A glutamate on a short helix stands out in this site on a Rieske 2Fe-2S domain-containing protein from Betaproteobacteria: two loops of the starting nanobody converge on it. Every structure here is computed rather than measured, and each verdict on binding is a prediction drawn from the modeled interface.

Target sequence: MPWKKVCSLNDLEKDQIAEFDVQGVLVAVVRGENQPVVIPPMCPHLEEPLCEGVCDGRTLTCHKHLWQWDLETGNPMGLAQKPLKRYDSKVEGDTLFALIDQEILYDYE

Starting nanobody: QVQLQESGGGLVQAGGSLRLSCAASGRTDRLRLMGWFRQAPGKEREFVAAVSRYGVKTYYADSVKGRFTISRDNAKNTVFLQMNSLKPEDTAVYYCAGKRLYGGKYGEEDFDYWGKGTQVTVSS

The predicted pose of the binder on its target:
């Protein structure tokens, strides 16, 4: 199962949420206070882009209904009722990789 | 396919104001950001401003901060650039641009869709 290149760390600022197209799979990357986290681009609650939200180093907050998650665990916080799914990721040198077997999707129905 | 159409360019005295509009049509559901670049004669196209799809996030080049304001009307898929305190060095062709992906870099190569441009001329 190949690790796929997502981006250079130079493409990310602290607390930035950015989208990348990884061989046809769209992902979001969040650089909080620790290692970058690679996640599906849409909110677990509704099909709203997480990149419109904010990160405060540890907590990701969705812009629409303010659902929150702990970035390192994916655990819901506050009003959130579903966990934040994440791709396994690692950094080698200045490059972020993610283990992407298939696209992670949420069921909104 | 996304089509971008600029309007509102023209001739204005230094210190004056202009408001540019950019209407998007087609597959606009795939635009994460819309914004503006400009190109003066003999210069490279440079980033001016951008706004996220829901208007929550805005970005400005240092040269225009405090003078230009970008805004977005999602109901009409239209982005506006309010340009105040205009200077002769703001003279350029202004291009509306669209970006499929949030974040990353804001260079010319990072935007996916382009309008035809509208001329802004600021006289001294």
């Amino acid at each position: 199962m190949p690790w796929k290149k997502v981006c250079s760390l130079n493409d990310l600022e602290k607390d930035q949420i950015a989208e990348f197209d990884v061989q046809g799979v769209l992902v979001a990357v969040v650089r909080g206070e620790n290692q970058p986290v690679v996640i599906p681009p849409m909110c677990p609650h509704l099909e709203e882009p997480l990149c419109e939200g904010v990160c405060d180093g540890r907590t990701l907050t969705c812009h629409k209904h303010l659902w929150q998650w702990d970035l390192e665990t994916g655990n819901p916080m506050g009003l959130a009722q579903k966990p934040l799914k994440r791709y396994d990721s690692k950094v080698e040198g200045d490059t972020l990789f993610a283990l992407i077997d298939q696209e992670i999707l949420y069921d909104y129905e | 396919q996304v089509q971008l159409q600029e309007s509102g360019g023209g001739l204005v005295q230094a210190g004056g104001s202009l408001r540019l509009s950019c209407a998007a049509s087609g597959r606009t559901d795939r635009l994460r950001l819309m914004g503006w670049f400009r190109q003066a004669p003999g210069k490279e196209r440079e980033f001016v401003a951008a706004v996220s799809r829901y208007g929550v996030k805005t970005y400005y080049a240092d040269s225009v901060k405090g003078r230009f304001t970008i805004s977005r009307d999602n109901a009409k898929n239209t982005v506006f650039l309010q340009m105040n305190s205009l200077k002769p060095e703001d003279t350029a062709v202004y291009y509306c641009a669209g970006k499929r992906l949030y974040g990353g870099k804001y260079g010319e190569e990072d935007f996916d869709y382009w309008g035809k441009g509208t001329q802004v001329t600021v006289s001294s």

Numbering runs sequentially along each chain and follows no antibody scheme. The glutamate is target E52. From the binder's CDR2, it receives hydrogen bonds from S52 and the backbones of R53 and Y54, while K57 lies against it and bonds to the target backbone at C51 and G53. A second glutamate, target E19, forms a salt bridge with R32 of CDR1 and pairs its backbone with that of Y102 in CDR3. Also in CDR3, L101 rests on target E19 and F20, and K105 forms a salt bridge with target D11.

Each step mutates the reference, meaning the best binder so far, beginning with this one.

Step 1 makes S52G in CDR2, which is computed to be unfavorable. The serine hydrogen bonds to target E52, whereas glycine only grazes it. Losing a small donor suited to that carboxylate is the likely cost, and the serine stays.

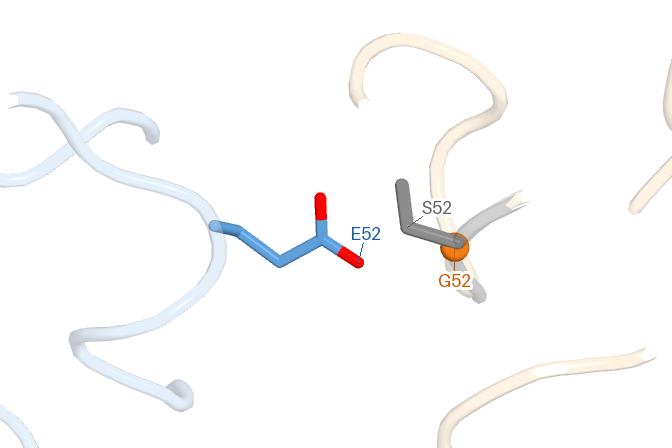
S52G beside target E52, with the old side chain in gray, the new in orange and target residues in blue. Only one of the repeated predictions is pictured each time, with dashes for its possible hydrogen bonds; the text goes by what most predictions agree on, which may be fewer bonds.

Step 2 combines R32Y and G103R, and predicted affinity falls sharply. In the reference, binder R32 pairs with target E19, and G103 in CDR3 skims target Q16, I17 and A18. The variant cannot be placed reliably. Either the missing charge at 32 or the added bulk at 103 could be responsible.

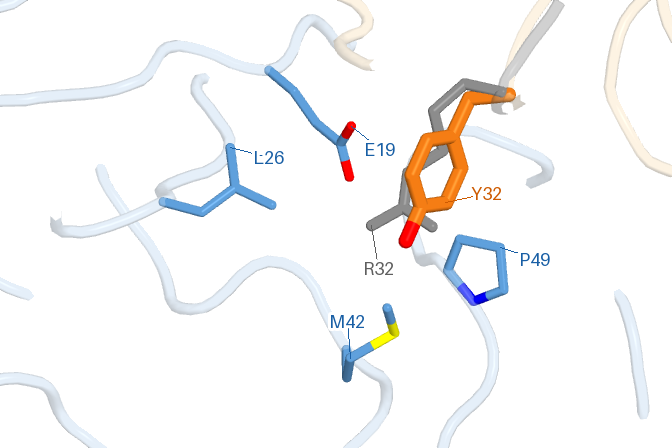
R32Y, with the variant laid onto the earlier pose, near target E19, L26, M42 and P49.

In step 3, Y102N is disfavored by the calculation. Asparagine preserves the backbone hydrogen bonds to target E19 and still touches C51, but gives up the ring's packing on E19, P49 and E52 and the hydrogen bond to E52. Binder K57 also loses its packing on E52, while L101 reaches target D21. A small polar side chain seems to fill this space poorly.

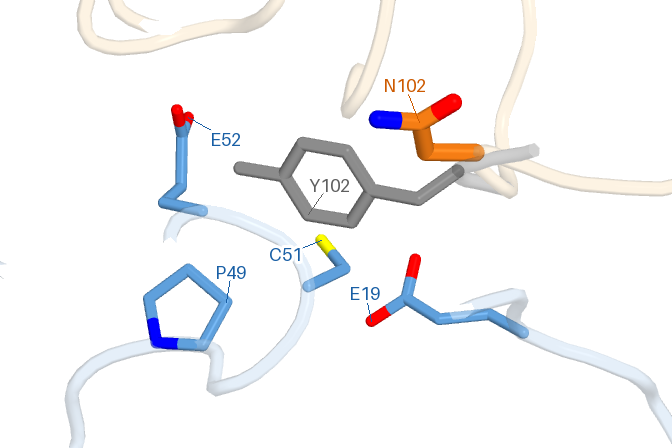
Y102N among target E19, P49, C51 and E52.

Step 4, R32K with G103S, is predicted to be strongly deleterious. No trustworthy pose emerges, so the fate of the salt bridge to target E19 is unknown. Lysine keeps the charge but lacks arginine's reach and forked hydrogen bonding group, and serine restricts a backbone that glycine leaves flexible. The two effects cannot be separated here.

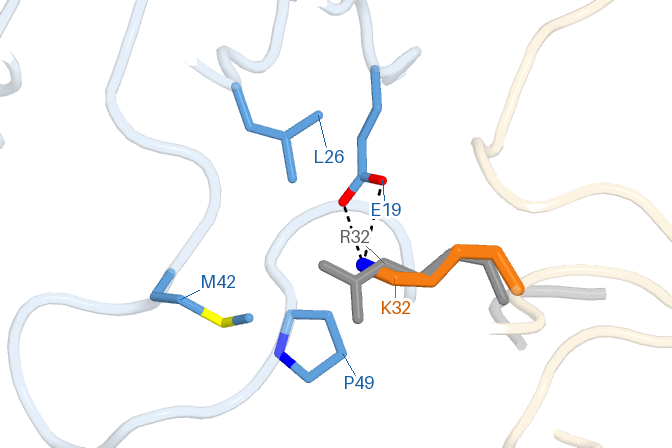
R32K with target E19, L26, M42 and P49.

Step 5 introduces L101R in CDR3, and predicted affinity falls. Leucine lies against target E19 and F20; arginine keeps E19 but trades F20 for L26. Although the target strand is acidic, no new salt bridge appears, which suggests that this spot suits a compact hydrophobic group better than an extra charge.

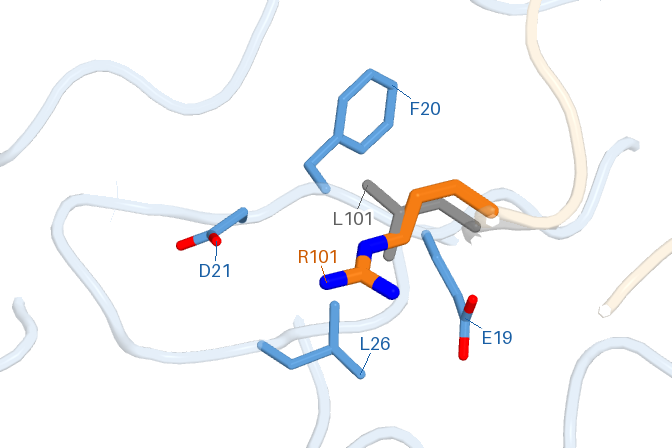
L101R against target E19, F20, D21 and L26.

Step 6 makes Y102F, which is computed to be favorable. Phenylalanine retains the backbone bonds to target E19 and the packing on E19 and C51, but no longer contacts P49 or E52. Binder R32 now touches target P49. The lost hydrogen bond to E52 may not have repaid the cost of taking the hydroxyl out of water, though the contacts alone do not explain the gain. The F102 variant becomes the reference.

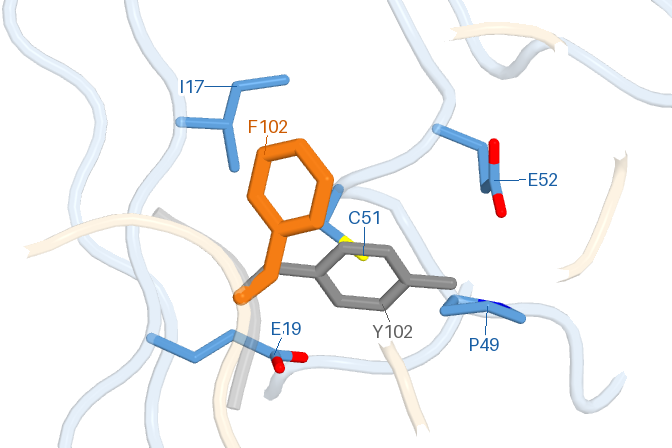
Y102F surrounded by target I17, E19, P49, C51 and E52.

With L101N in step 7, predicted affinity falls steeply. In the current reference, leucine covers target E19, F20 and L26. Asparagine keeps E19 and gains a hydrogen bond to D21, but leaves both hydrophobic partners. The polar bond appears to be a poor substitute, and as with arginine, the drop accompanies loss of the F20 contact.

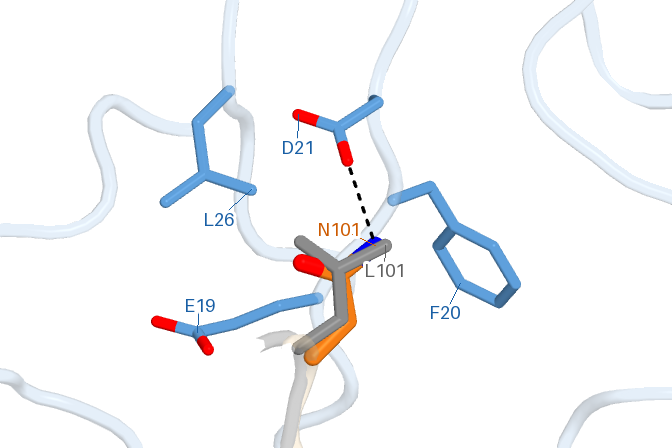
L101N next to target E19, F20, D21 and L26.

Step 8 pairs S52E with R53M and is heavily disfavored by the calculation. Both original residues hydrogen bond to target E52, the arginine through its backbone, and the variant has no dependable placement. A binder carboxylate facing the target's own would plausibly be repelled, and removing the arginine's positive charge could add to the problem.

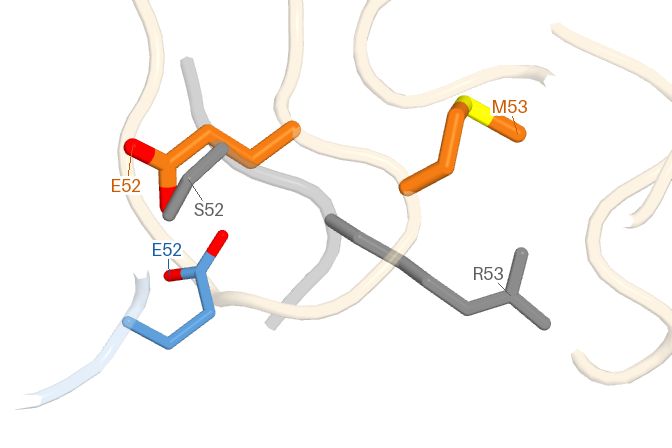
Binder mutations S52E and R53M near target E52.

Step 9 applies R32Y and L101Y, a combination computed to be very unfavorable. Before the change, binder R32 contacts target E19 and P49, and L101 sits on E19, F20 and L26. Afterward the pose is too uncertain to read. Tyrosine cannot reproduce the salt bridge at 32 and may be too large at 101, but neither mutation is tested alone.

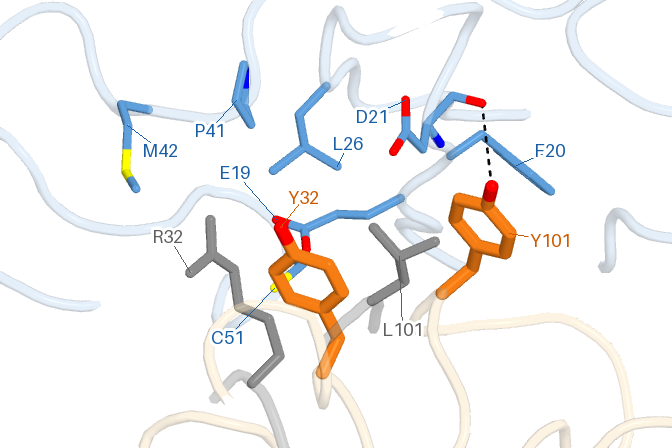
R32Y and L101Y with target E19, F20, D21, L26, P41, M42 and C51.

In step 10, G103W is predicted to be severely deleterious. Glycine makes only glancing contact with target A18, and the tryptophan variant yields no credible pose. This time the loss belongs to position 103 alone. The loop probably passes too close to the target strand for a large ring, or needs a conformation that tryptophan resists.

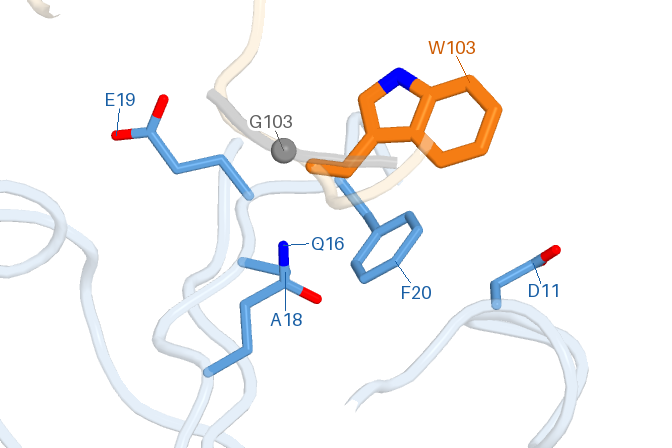
G103W near target D11, Q16, A18, E19 and F20.

Step 11 tries F102M, and predicted affinity falls. Methionine makes the same backbone bonds to target E19 and lies against the same residues, E19 and C51; only binder R32's contact with target P49 disappears. The contacts therefore explain little. A flat, rigid ring may fit more snugly than a flexible chain, and F102 is retained.

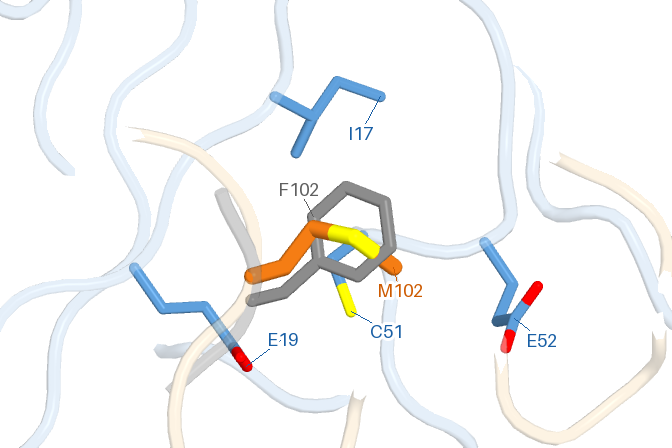
F102M among target I17, E19, C51 and E52.

Step 12 brings Y54W and K57H into CDR2, and the calculation disfavors the pair. Binder Y54 hydrogen bonds to target E48 and lies across E48, P49, E52 and H63. Tryptophan holds on to E52 and H63 only. Histidine at 57 keeps the bond to the target's C51 backbone but loses G53 and E52, perhaps for lack of lysine's length. Both positions shed contacts, so either may contribute.

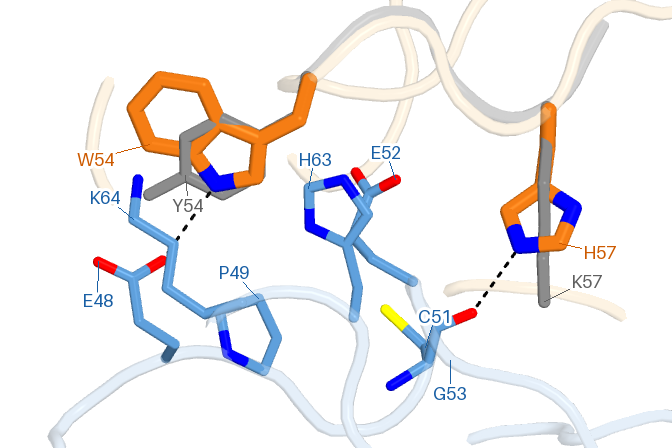
Y54W and K57H with target E48, P49, C51, E52, G53, H63 and K64.

Step 13, Y54R, is predicted to be about neutral. Arginine replaces the hydrogen bond to target E48 with a salt bridge and maintains the E52 and H63 contacts, while binder V56 gains a contact with H63. The ring's packing on E48 and P49 is lost. Charge pairing and packing seem roughly to cancel, and the reference keeps Y54.

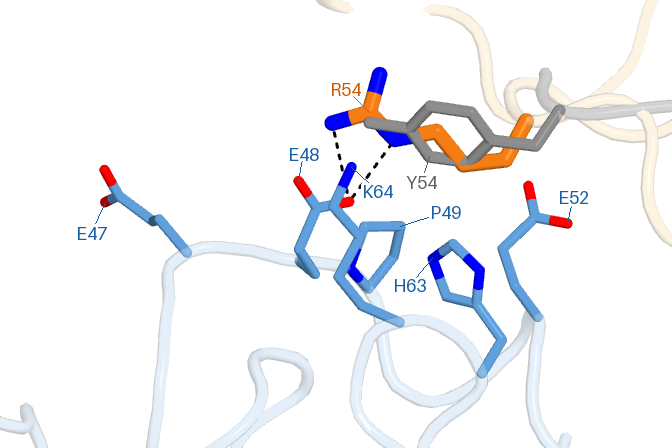
Y54R beside target E47, E48, P49, E52, H63 and K64.

Step 14 combines Y54K with K57Q, and predicted affinity falls a long way. Lysine at 54 still touches target E52 and H63, but has no link to E48 or P49 and no backbone bond to E52. Glutamine at 57 merely brushes target C51, its predecessor's hydrogen bonds gone. Binder S52 also lets go of E52, suggesting that the CDR2 network loosens as a whole.

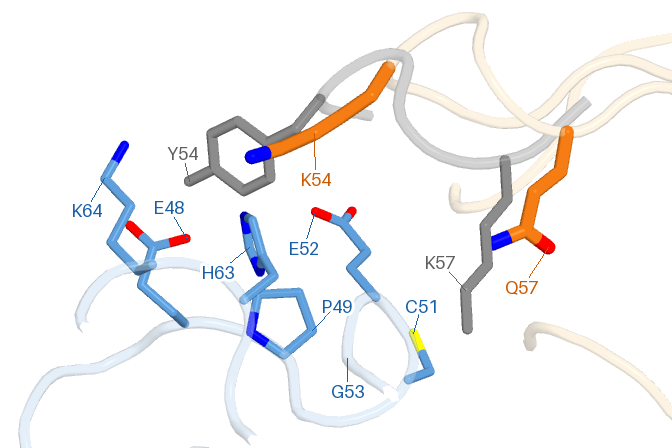
Y54K and K57Q near target E48, P49, C51, E52, G53, H63 and K64.

Step 15 combines R53W with Y54R and is predicted to be beneficial. Tryptophan preserves the backbone bond to target E52 and adds packing against P49. R54 forms its salt bridge with target E48 and touches P49, E52 and H63, and binder V56 again reaches H63. Since Y54R alone is neutral in the calculation, R53W makes the difference in this background, plausibly by laying its ring on the proline. Both mutations enter the reference.

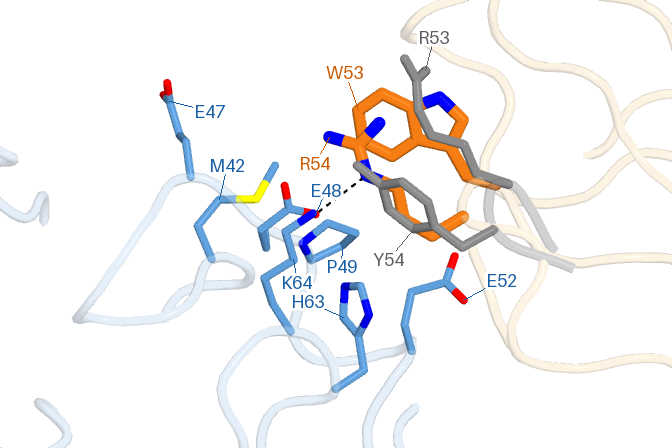
R53W and Y54R with target M42, E47, E48, P49, E52, H63 and K64.

In step 16, R32H plus W53G is computed to be unfavorable. Histidine offers target E19 a hydrogen bond in place of the salt bridge, and glycine keeps the backbone bond to target E52 but loses P49. Elsewhere, binder R54 leaves target H63, binder L101 exchanges L26 for D21, and binder F102 picks up I17. Weaker charge pairing and the missing ring are both plausible causes.

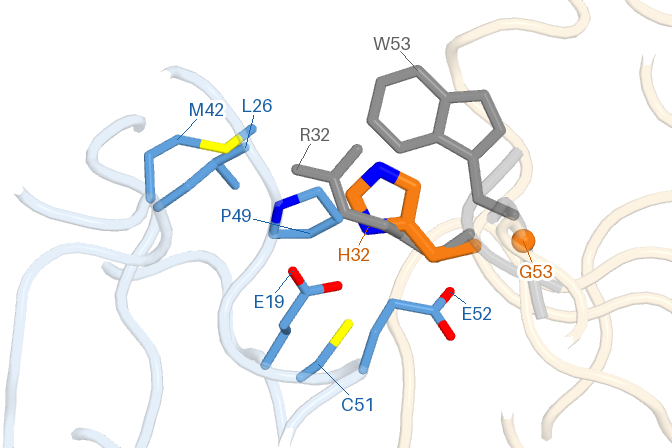
R32H and W53G among target E19, L26, M42, P49, C51 and E52.

Step 17 makes G103S and G104E in CDR3, and predicted affinity rises. Serine, like glycine, only skims target A18, while glutamate settles against target Q16 from a position that had no stable contact. Binder L101, F102 and K105 gain packing on target D21, I17 and D11, respectively. Replacing the glycines may steady the loop along the strand, though neither mutation can be credited alone. Serine's acceptance here hints that R32K is the larger liability in step 4. Both mutations are kept.

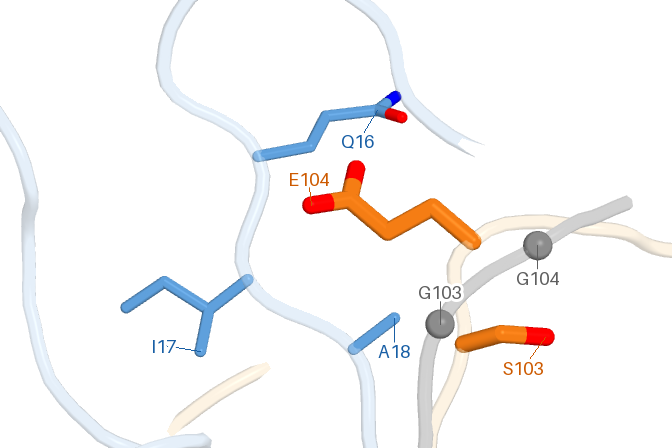
G103S and G104E, with the old binder laid onto the new pose, near target Q16, I17 and A18.

The resulting design is the best overall, carrying R53W, Y54R, Y102F, G103S and G104E. Its predicted binding is far better than that of the start, and its confidently modeled interface also includes a salt bridge from binder R100 to target D21.

Final nanobody: QVQLQESGGGLVQAGGSLRLSCAASGRTDRLRLMGWFRQAPGKEREFVAAVSWRGVKTYYADSVKGRFTISRDNAKNTVFLQMNSLKPEDTAVYYCAGKRLFSEKYGEEDFDYWGKGTQVTVSS

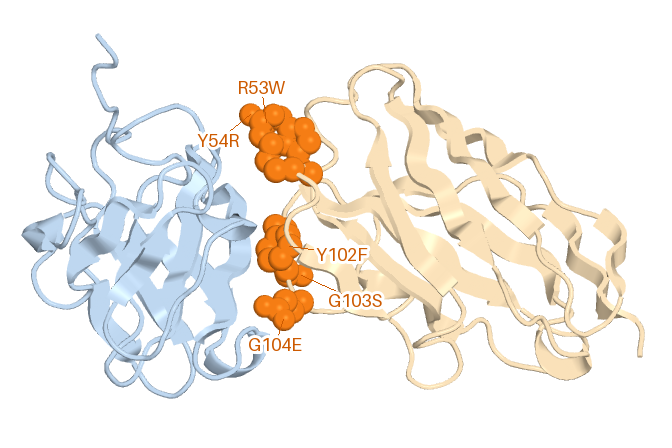
The whole final complex, with the target in pale blue, the binder in pale orange and side chains that differ from the start as orange spheres.

The predictions favor a binder that meets this acidic surface with well-placed donors and positive charges while covering its nonpolar patches. Around target E52, that means a small hydroxyl at binder position 52, tryptophan at 53 against target P49, arginine or tyrosine at 54 to engage target E48, and probably lysine at 57 to reach the target backbone. Around target E19, they favor arginine at binder position 32, leucine at 101 on target F20 and L26, and phenylalanine at 102 with its backbone paired to the strand. A small residue at 103 fits, with serine favored alongside glutamate at 104. The evidence for R32 and K57 comes only from paired mutations.

The calculations argue against bulk at 103, polar or charged replacements at 101, loss of the ring at 102, and changes that strip hydrogen bonds from the CDR2 contact with target E52.